Side chains at the interface of a minibinder and a TY-Chap domain

A tryptophan on a strand of the target offers a binder a broad, flat ring to rest against, amid a mix of nonpolar and charged neighbours. The target is a TY-Chap N-terminal domain-containing protein from Micrococcales, possibly just one domain of it, and the binder is a 67-residue minibinder. Every structure and binding outcome here comes from computation, not measurement.

Target sequence: MSAWDEFESALARVFRDITDRVFVIIAAEADPTRYVQFAGQPSRLDAEAPGADVVSDADESVLRASGWMAPTTEQPNWTAALALPALHGEYADLASRCVAALRDAFGIGAPEELAYRAWREAEQMPRGVTWSKERIAELDPGADFVVLSSLGISAD

Starting binder: MSELSLFLLFKSFGGKLTKEDKKSIKAYVKELEEQGLDDEAILKLATKKAKNFVRRRQAKGFSKFNR

That tryptophan is Trp119. At the start, the binder's second helix lies along the target loop from Met125 to Trp131, its third helix runs past the target's Gln124, Glu121 and Trp119, and its tail reaches the target's Phe23 and Gln37. Each candidate makes its changes to the running best, which is initially the starting binder.

Candidate 1. With A41I/R55F in place, predicted binding rises. The binder's Arg55 packs on the target's Trp119 and forms a salt bridge and a backbone hydrogen bond with Asp144. Phe55 gives up those polar bonds but packs on both residues, and its ring plausibly suits the tryptophan. Ile41 grazes the target's Lys133 and Ile136, where Ala41 has no steady contact, and the binder's Lys49 gains a hydrogen bond to the target's Gln124. Neither change can be credited alone, and both are carried forward as the running best.

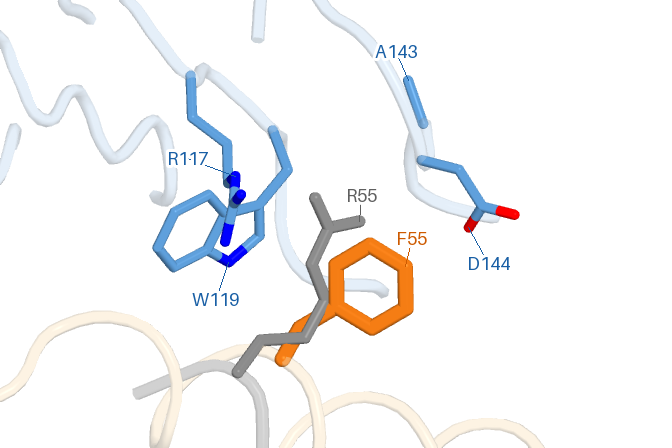
R55F beside the target's Trp119 and Asp144, with the old side chain gray, the new one orange and target residues blue. In every panel, a dashed line is a polar contact in that particular model; the text counts only contacts that most of the models share.

Candidate 2. N52S is predicted to bind far more loosely than the running best. The binder's Asn52 packs on the target's Glu121 and hydrogen-bonds to the backbone of Ala122. With serine, the binder has no reliable modelled placement. A backbone partner has little freedom to move, so the shorter side chain may simply fall short of it.

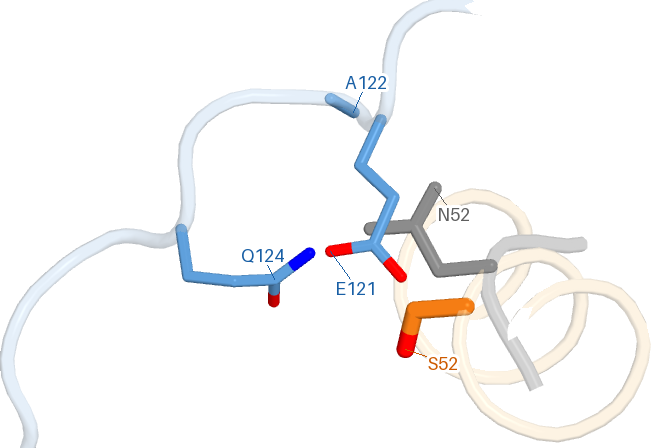
N52S with the target's Glu121, Ala122 and Gln124.

Candidate 3. The E31I variant is computed to associate with the target much less readily. The binder's Glu31 forms a salt bridge with the target's Arg127 and a hydrogen bond to the backbone of Gly128. Isoleucine can make neither, which probably explains why no convincing complex emerges.

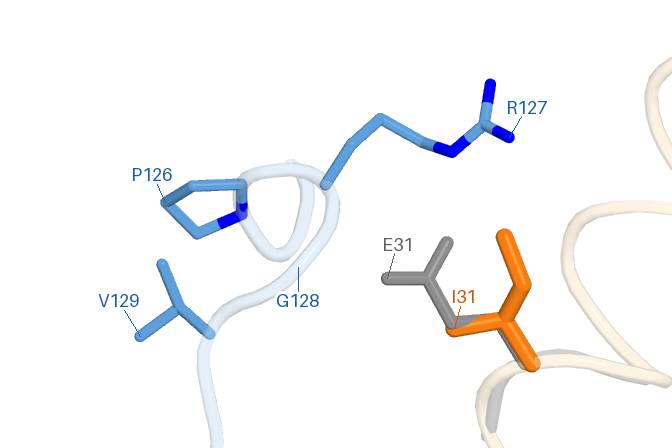
E31I, laid onto the earlier pose, by the target's Arg127 and Gly128.

Candidate 4. The change is F55I, and the modelled hold on the target becomes much looser. The binder's Phe55 packs on the target's Trp119 and Asp144, whereas the isoleucine variant has no dependable pose. Being nonpolar is evidently not enough. Arginine and phenylalanine both end in a flat group, and the short, branched isoleucine may be unable to cover the tryptophan as they do.

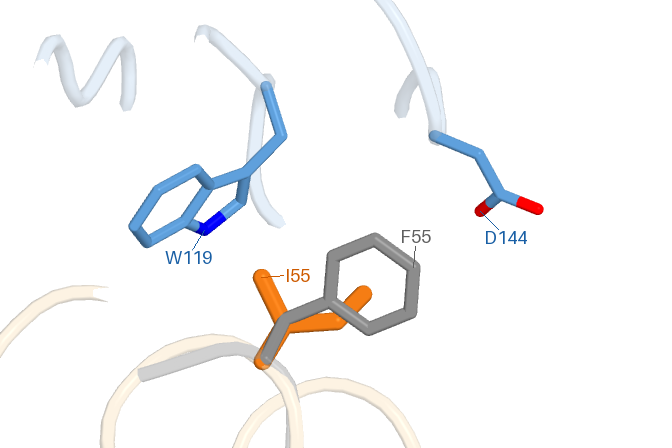
F55I, laid onto the earlier pose, by the target's Trp119 and Asp144.

Candidate 5. The Q58Y/G61V variant loses a great deal of predicted affinity. In the running best, Gln58 hydrogen-bonds to and packs on the target's Arg117, while Gly61 skims the target's Gln37, Glu48 and Asn77. Both replacements add bulk, and the variant's placement is uncertain. Either could be responsible.

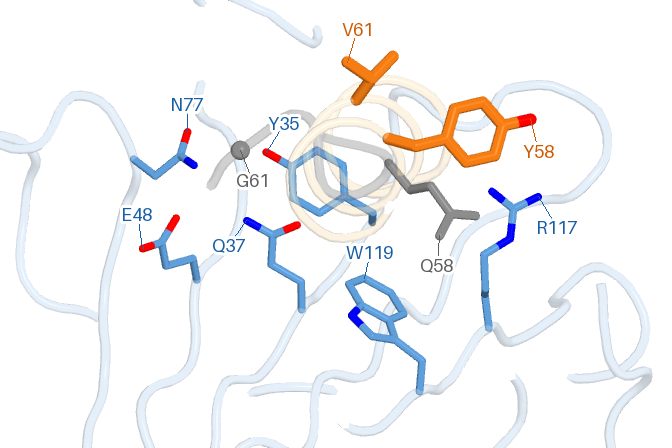
Q58Y/G61V, laid onto the earlier pose, among the target's Gln37, Glu48, Asn77 and Arg117.

Candidate 6. With F62W/F65R in place, computed binding falls sharply. The binder's Phe62 nestles against the target's Phe23, Gln37, Phe38, Ala39 and Glu48, while Phe65 only brushes Glu48. No trustworthy pose remains. Tryptophan may be too large for the spot Phe62 fills, though the new charge at 65 could also matter.

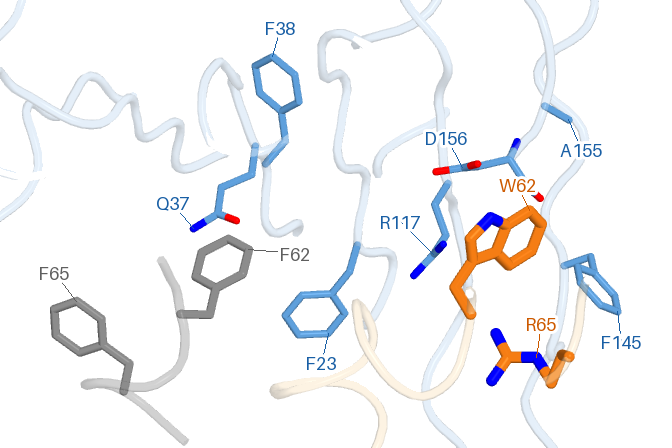
F62W/F65R, laid onto the earlier pose, near the target's Phe23, Gln37 and Phe38.

Candidate 7. K60R/G61S is probably looser than the running best, according to the prediction. The binder's Lys60 lightly touches the target's Tyr35 and Gln37, and Arg60 keeps no steady contact. Ser61 adds a hydrogen bond to the target's Glu48, which glycine only skims. A new hydrogen bond, then, does not guarantee a better design.

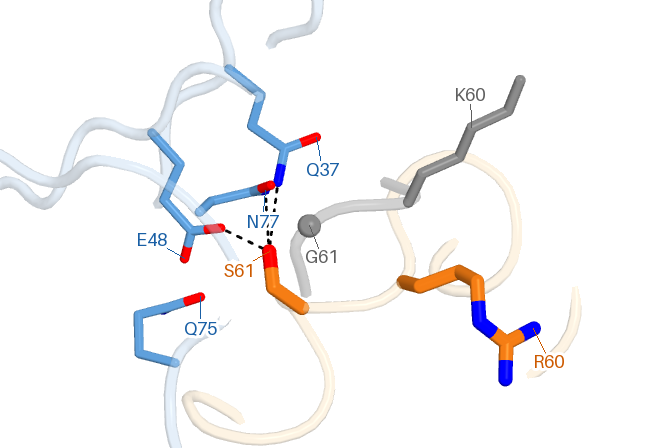
K60R/G61S, with the old binder laid onto the new pose, near the target's Gln37, Glu48 and Asn77.

Candidate 8. The G61N variant is expected to associate far less readily, and it finds no settled position on the target. The faint contacts of the binder's Gly61 with the target's Gln37, Glu48 and Asn77 do not explain so large a loss. Glycine permits backbone angles that other residues find costly, so the loop may need its flexibility or its small size, which would also fit the valine and serine candidates.

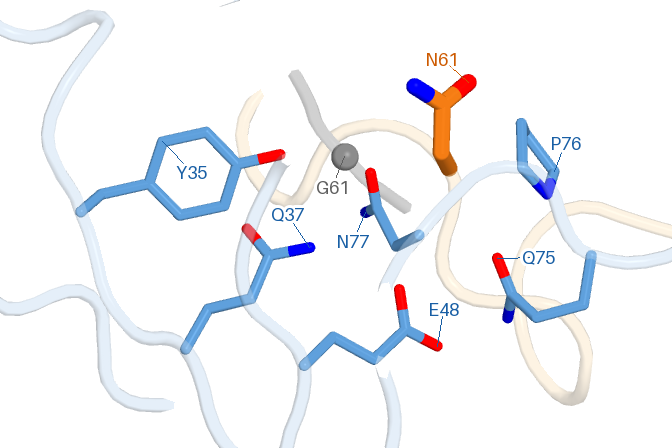
G61N with the target's Gln37, Glu48 and Asn77.

Candidate 9. Under Q35R/A59F, the predicted grip is much looser. The binder's Gln35 hydrogen-bonds to the backbone of the target's Val129 and packs on Thr130, while Ala59 packs on the target's Ile25. Arginine alters reach and charge, and phenylalanine adds a rigid ring. With no credible complex to inspect, their effects cannot be separated.

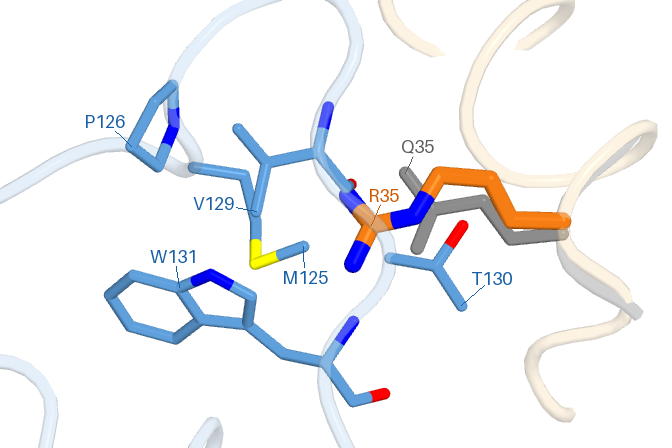
Q35R, laid onto the earlier pose, by the target's Val129, Thr130 and Trp131.

Candidate 10. The N52K/R56N variant loses much of its computed affinity and has no reliable pose. It removes the binder's Asn52, with its bond to the target's Ala122 backbone, and Arg56, which packs on the target's Phe23 and forms a salt bridge with Glu121. Placing a lysine near that glutamate apparently does not compensate.

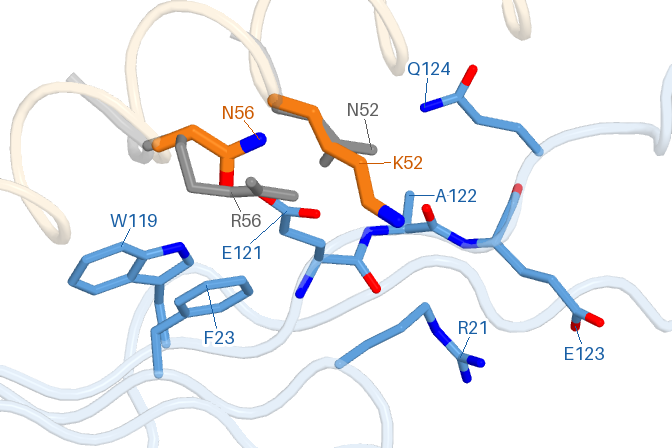
N52K/R56N, laid onto the earlier pose, near the target's Phe23, Glu121 and Ala122.

Candidate 11. With F65L in place, predicted binding stays about level. The binder's Phe65 only brushes the target's Glu48, whereas Leu65 packs on the target's Phe23 and Gln41. Elsewhere, the binder's Gln58 gains packing on the target's Trp119, Lys60 packs on Tyr35, and the Gly61 backbone bonds to Gln75. These extra contacts bring no clear benefit, and the running best keeps Phe65.

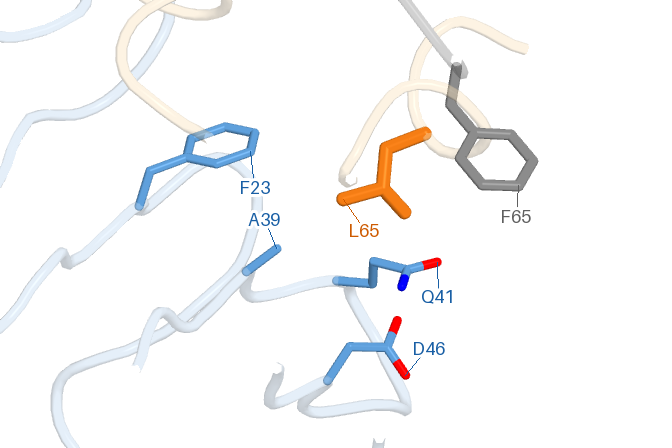
F65L, with the old binder laid onto the new pose, near the target's Phe23, Ala39 and Gln41.

Candidate 12. L45E/F65M is predicted to be far looser, with no clear docking position. Leu45, on the binder's third helix, packs on the target's Ile136, and Phe65 has only its slight contact. Since position 65 tolerates leucine, the likelier cause is the charge placed against a nonpolar partner, although L45E is not tested alone.

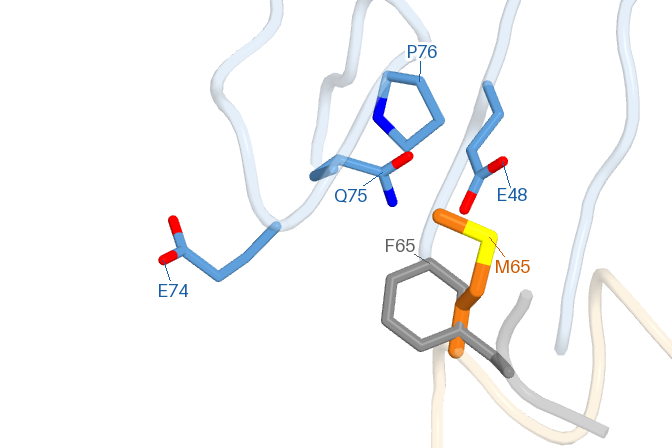
F65M with the target's Glu48, Gln75 and Pro76.

Candidate 13. The R56L/G61F variant associates much less readily in the model, which cannot place it with confidence. At binder position 56, leucine cannot replace arginine's salt bridge to the target's Glu121. At 61, a large ring replaces the glycine beside the target's Gln37, Glu48 and Asn77. Either might be enough to cause the loss.

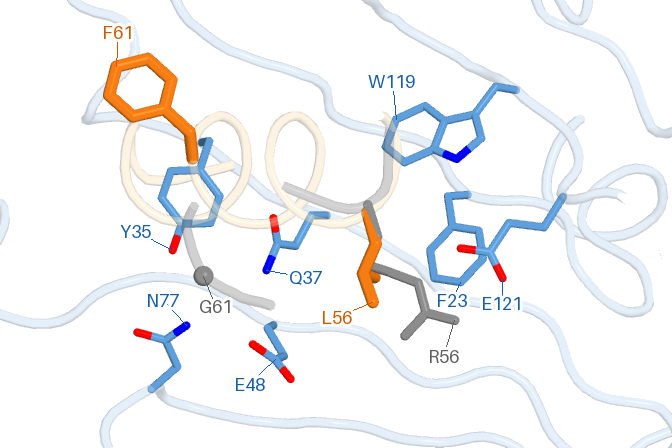
R56L/G61F, laid onto the earlier pose, among the target's Phe23, Gln37, Glu48 and Glu121.

Candidate 14. After K49A/Q58L, the computed hold is neither clearly tighter nor looser. The binder's Lys49 hydrogen-bonds to and packs on the target's Gln124, which Ala49 scarcely reaches. Leu58 loses glutamine's hydrogen bond to the target's Arg117 but packs on Arg117 and Trp119. Both bonds may be dispensable, or the new packing may offset their loss. Neither change is kept.

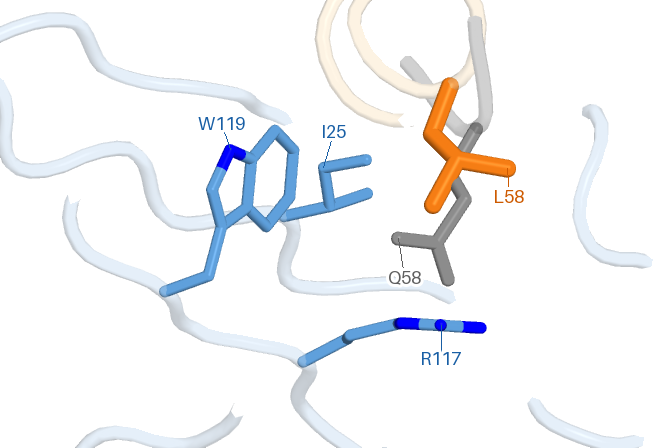
Q58L with the target's Ile25, Arg117 and Trp119.

Candidate 15. The Q35N variant suffers a large loss of predicted affinity, and its pose is undetermined. Asparagine keeps the amide of the binder's Gln35 but is one carbon shorter. It may therefore miss the backbone of the target's Val129 and the packing on Thr130. As at position 52, length seems to matter alongside chemistry.

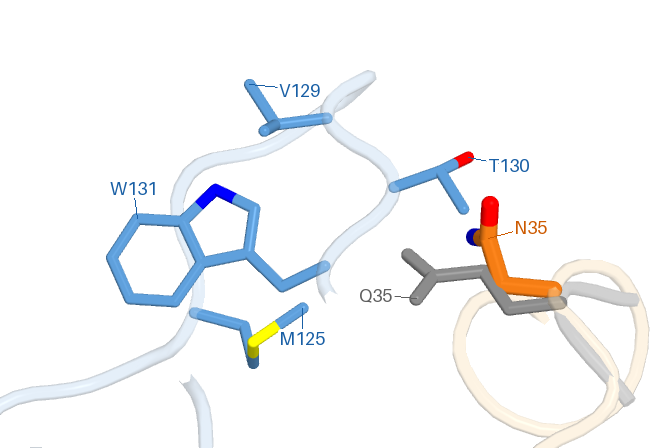
Q35N, laid onto the earlier pose, by the target's Val129 and Thr130.

Candidate 16. With E31R/A59E in place, modelled binding drops steeply, leaving no dependable complex. Binder position 31 now offers a positive charge to the target's Arg127, where glutamate forms a salt bridge. Position 59 brings a carboxylate to the target's nonpolar Ile25, where alanine packs. Both are plausible mismatches, and neither is isolated.

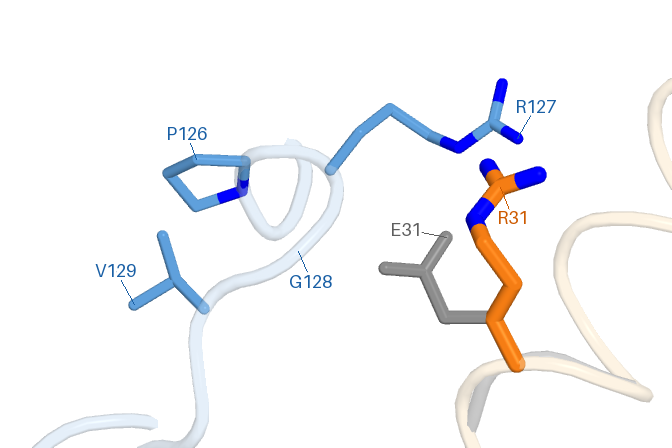
E31R, laid onto the earlier pose, by the target's Arg127 and Gly128.

Candidate 17. A59L is predicted to be far tighter than the running best. The binder's Ala59 packs only on the target's Ile25, while Leu59 reaches Phe23, Ile25, Gln37 and Trp119. Leucine seems to fill this largely nonpolar patch, without the rigid ring of phenylalanine or the charge of glutamate. The pose also shifts: the binder's Arg56 gains packing on the target's Glu121, Gln58 on Trp119 and Lys60 on Ile25, while Phe62 leaves Phe23, Gln37 and Phe38. The change joins A41I/R55F in the new running best.

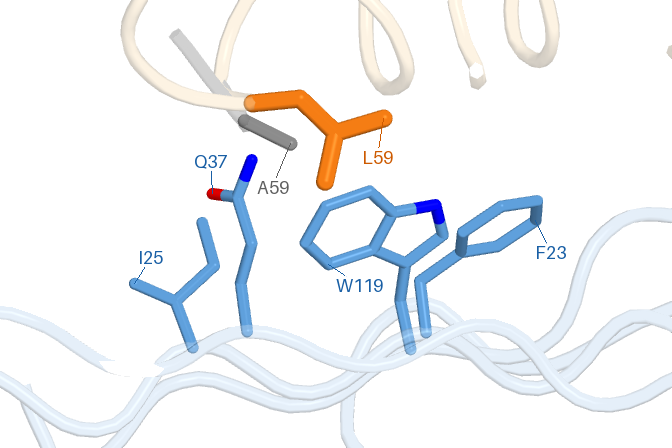
A59L with the target's Phe23, Ile25, Gln37 and Trp119.

Candidate 18. The L59P/F62L variant is expected to associate far less readily and has no convincing pose. Proline removes the binder's Leu59 from the patch around the target's Ile25 and constrains the backbone. Leucine replaces Phe62, which now packs on the target's Pro76 and bonds through its backbone to Asn77. Losing Leu59 is a likely cause, but either change may contribute.

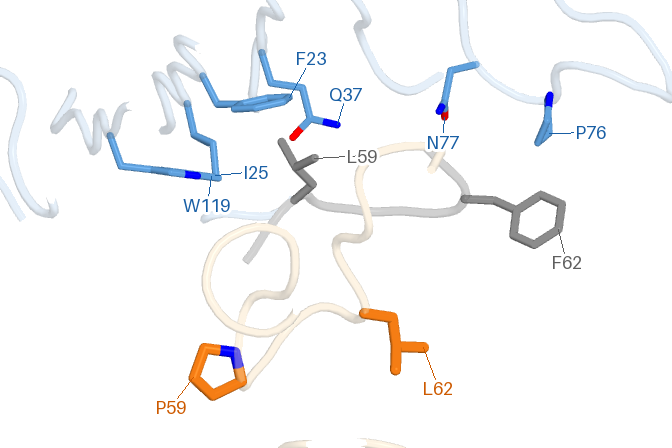
L59P/F62L, laid onto the earlier pose, near the target's Phe23, Ile25, Pro76 and Trp119.

The best design overall is candidate 17, which carries A41I/R55F/A59L. It is predicted to bind far better than the starting binder, with a confidently modelled interface.

Final binder: MSELSLFLLFKSFGGKLTKEDKKSIKAYVKELEEQGLDDEIILKLATKKAKNFVFRRQLKGFSKFNR

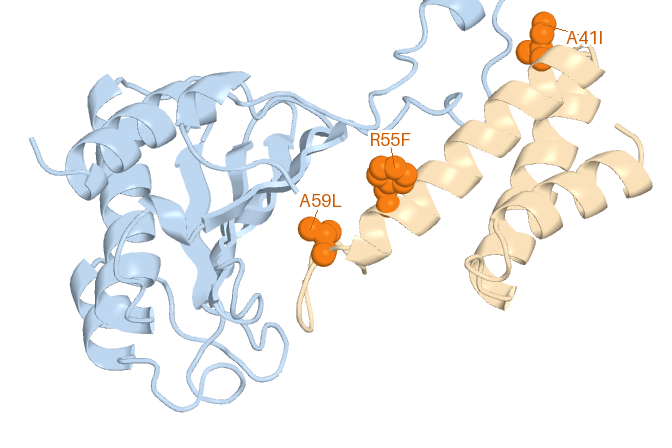
The whole final complex, with the target pale blue, the binder pale orange and the side chains that differ from the start as orange spheres.

For this target, the predictions favor nonpolar cover around Trp119, Phe23 and Ile25. That means leucine at binder position 59 and a flat side chain such as phenylalanine, not isoleucine, at 55. Around this centre they favor polar residues of matching length and charge: Glu31 for the target's Arg127, Gln35 for its Val129 backbone and Asn52 for its Ala122 backbone. Glycine is preferred at 61.

The evidence for keeping the binder's Arg56 beside the target's Glu121, Leu45 near Ile136, and Ile41 and Phe62 in place is weaker, because it comes from paired changes. Binder positions 49, 58 and 65 look more tolerant, at least before the pose shifts. The predictions argue against shortening the side chains that reach the target's backbone or enlarging position 61 and, more tentatively, against breaking the salt bridges at 31 and 56 or setting a charge against nonpolar surface.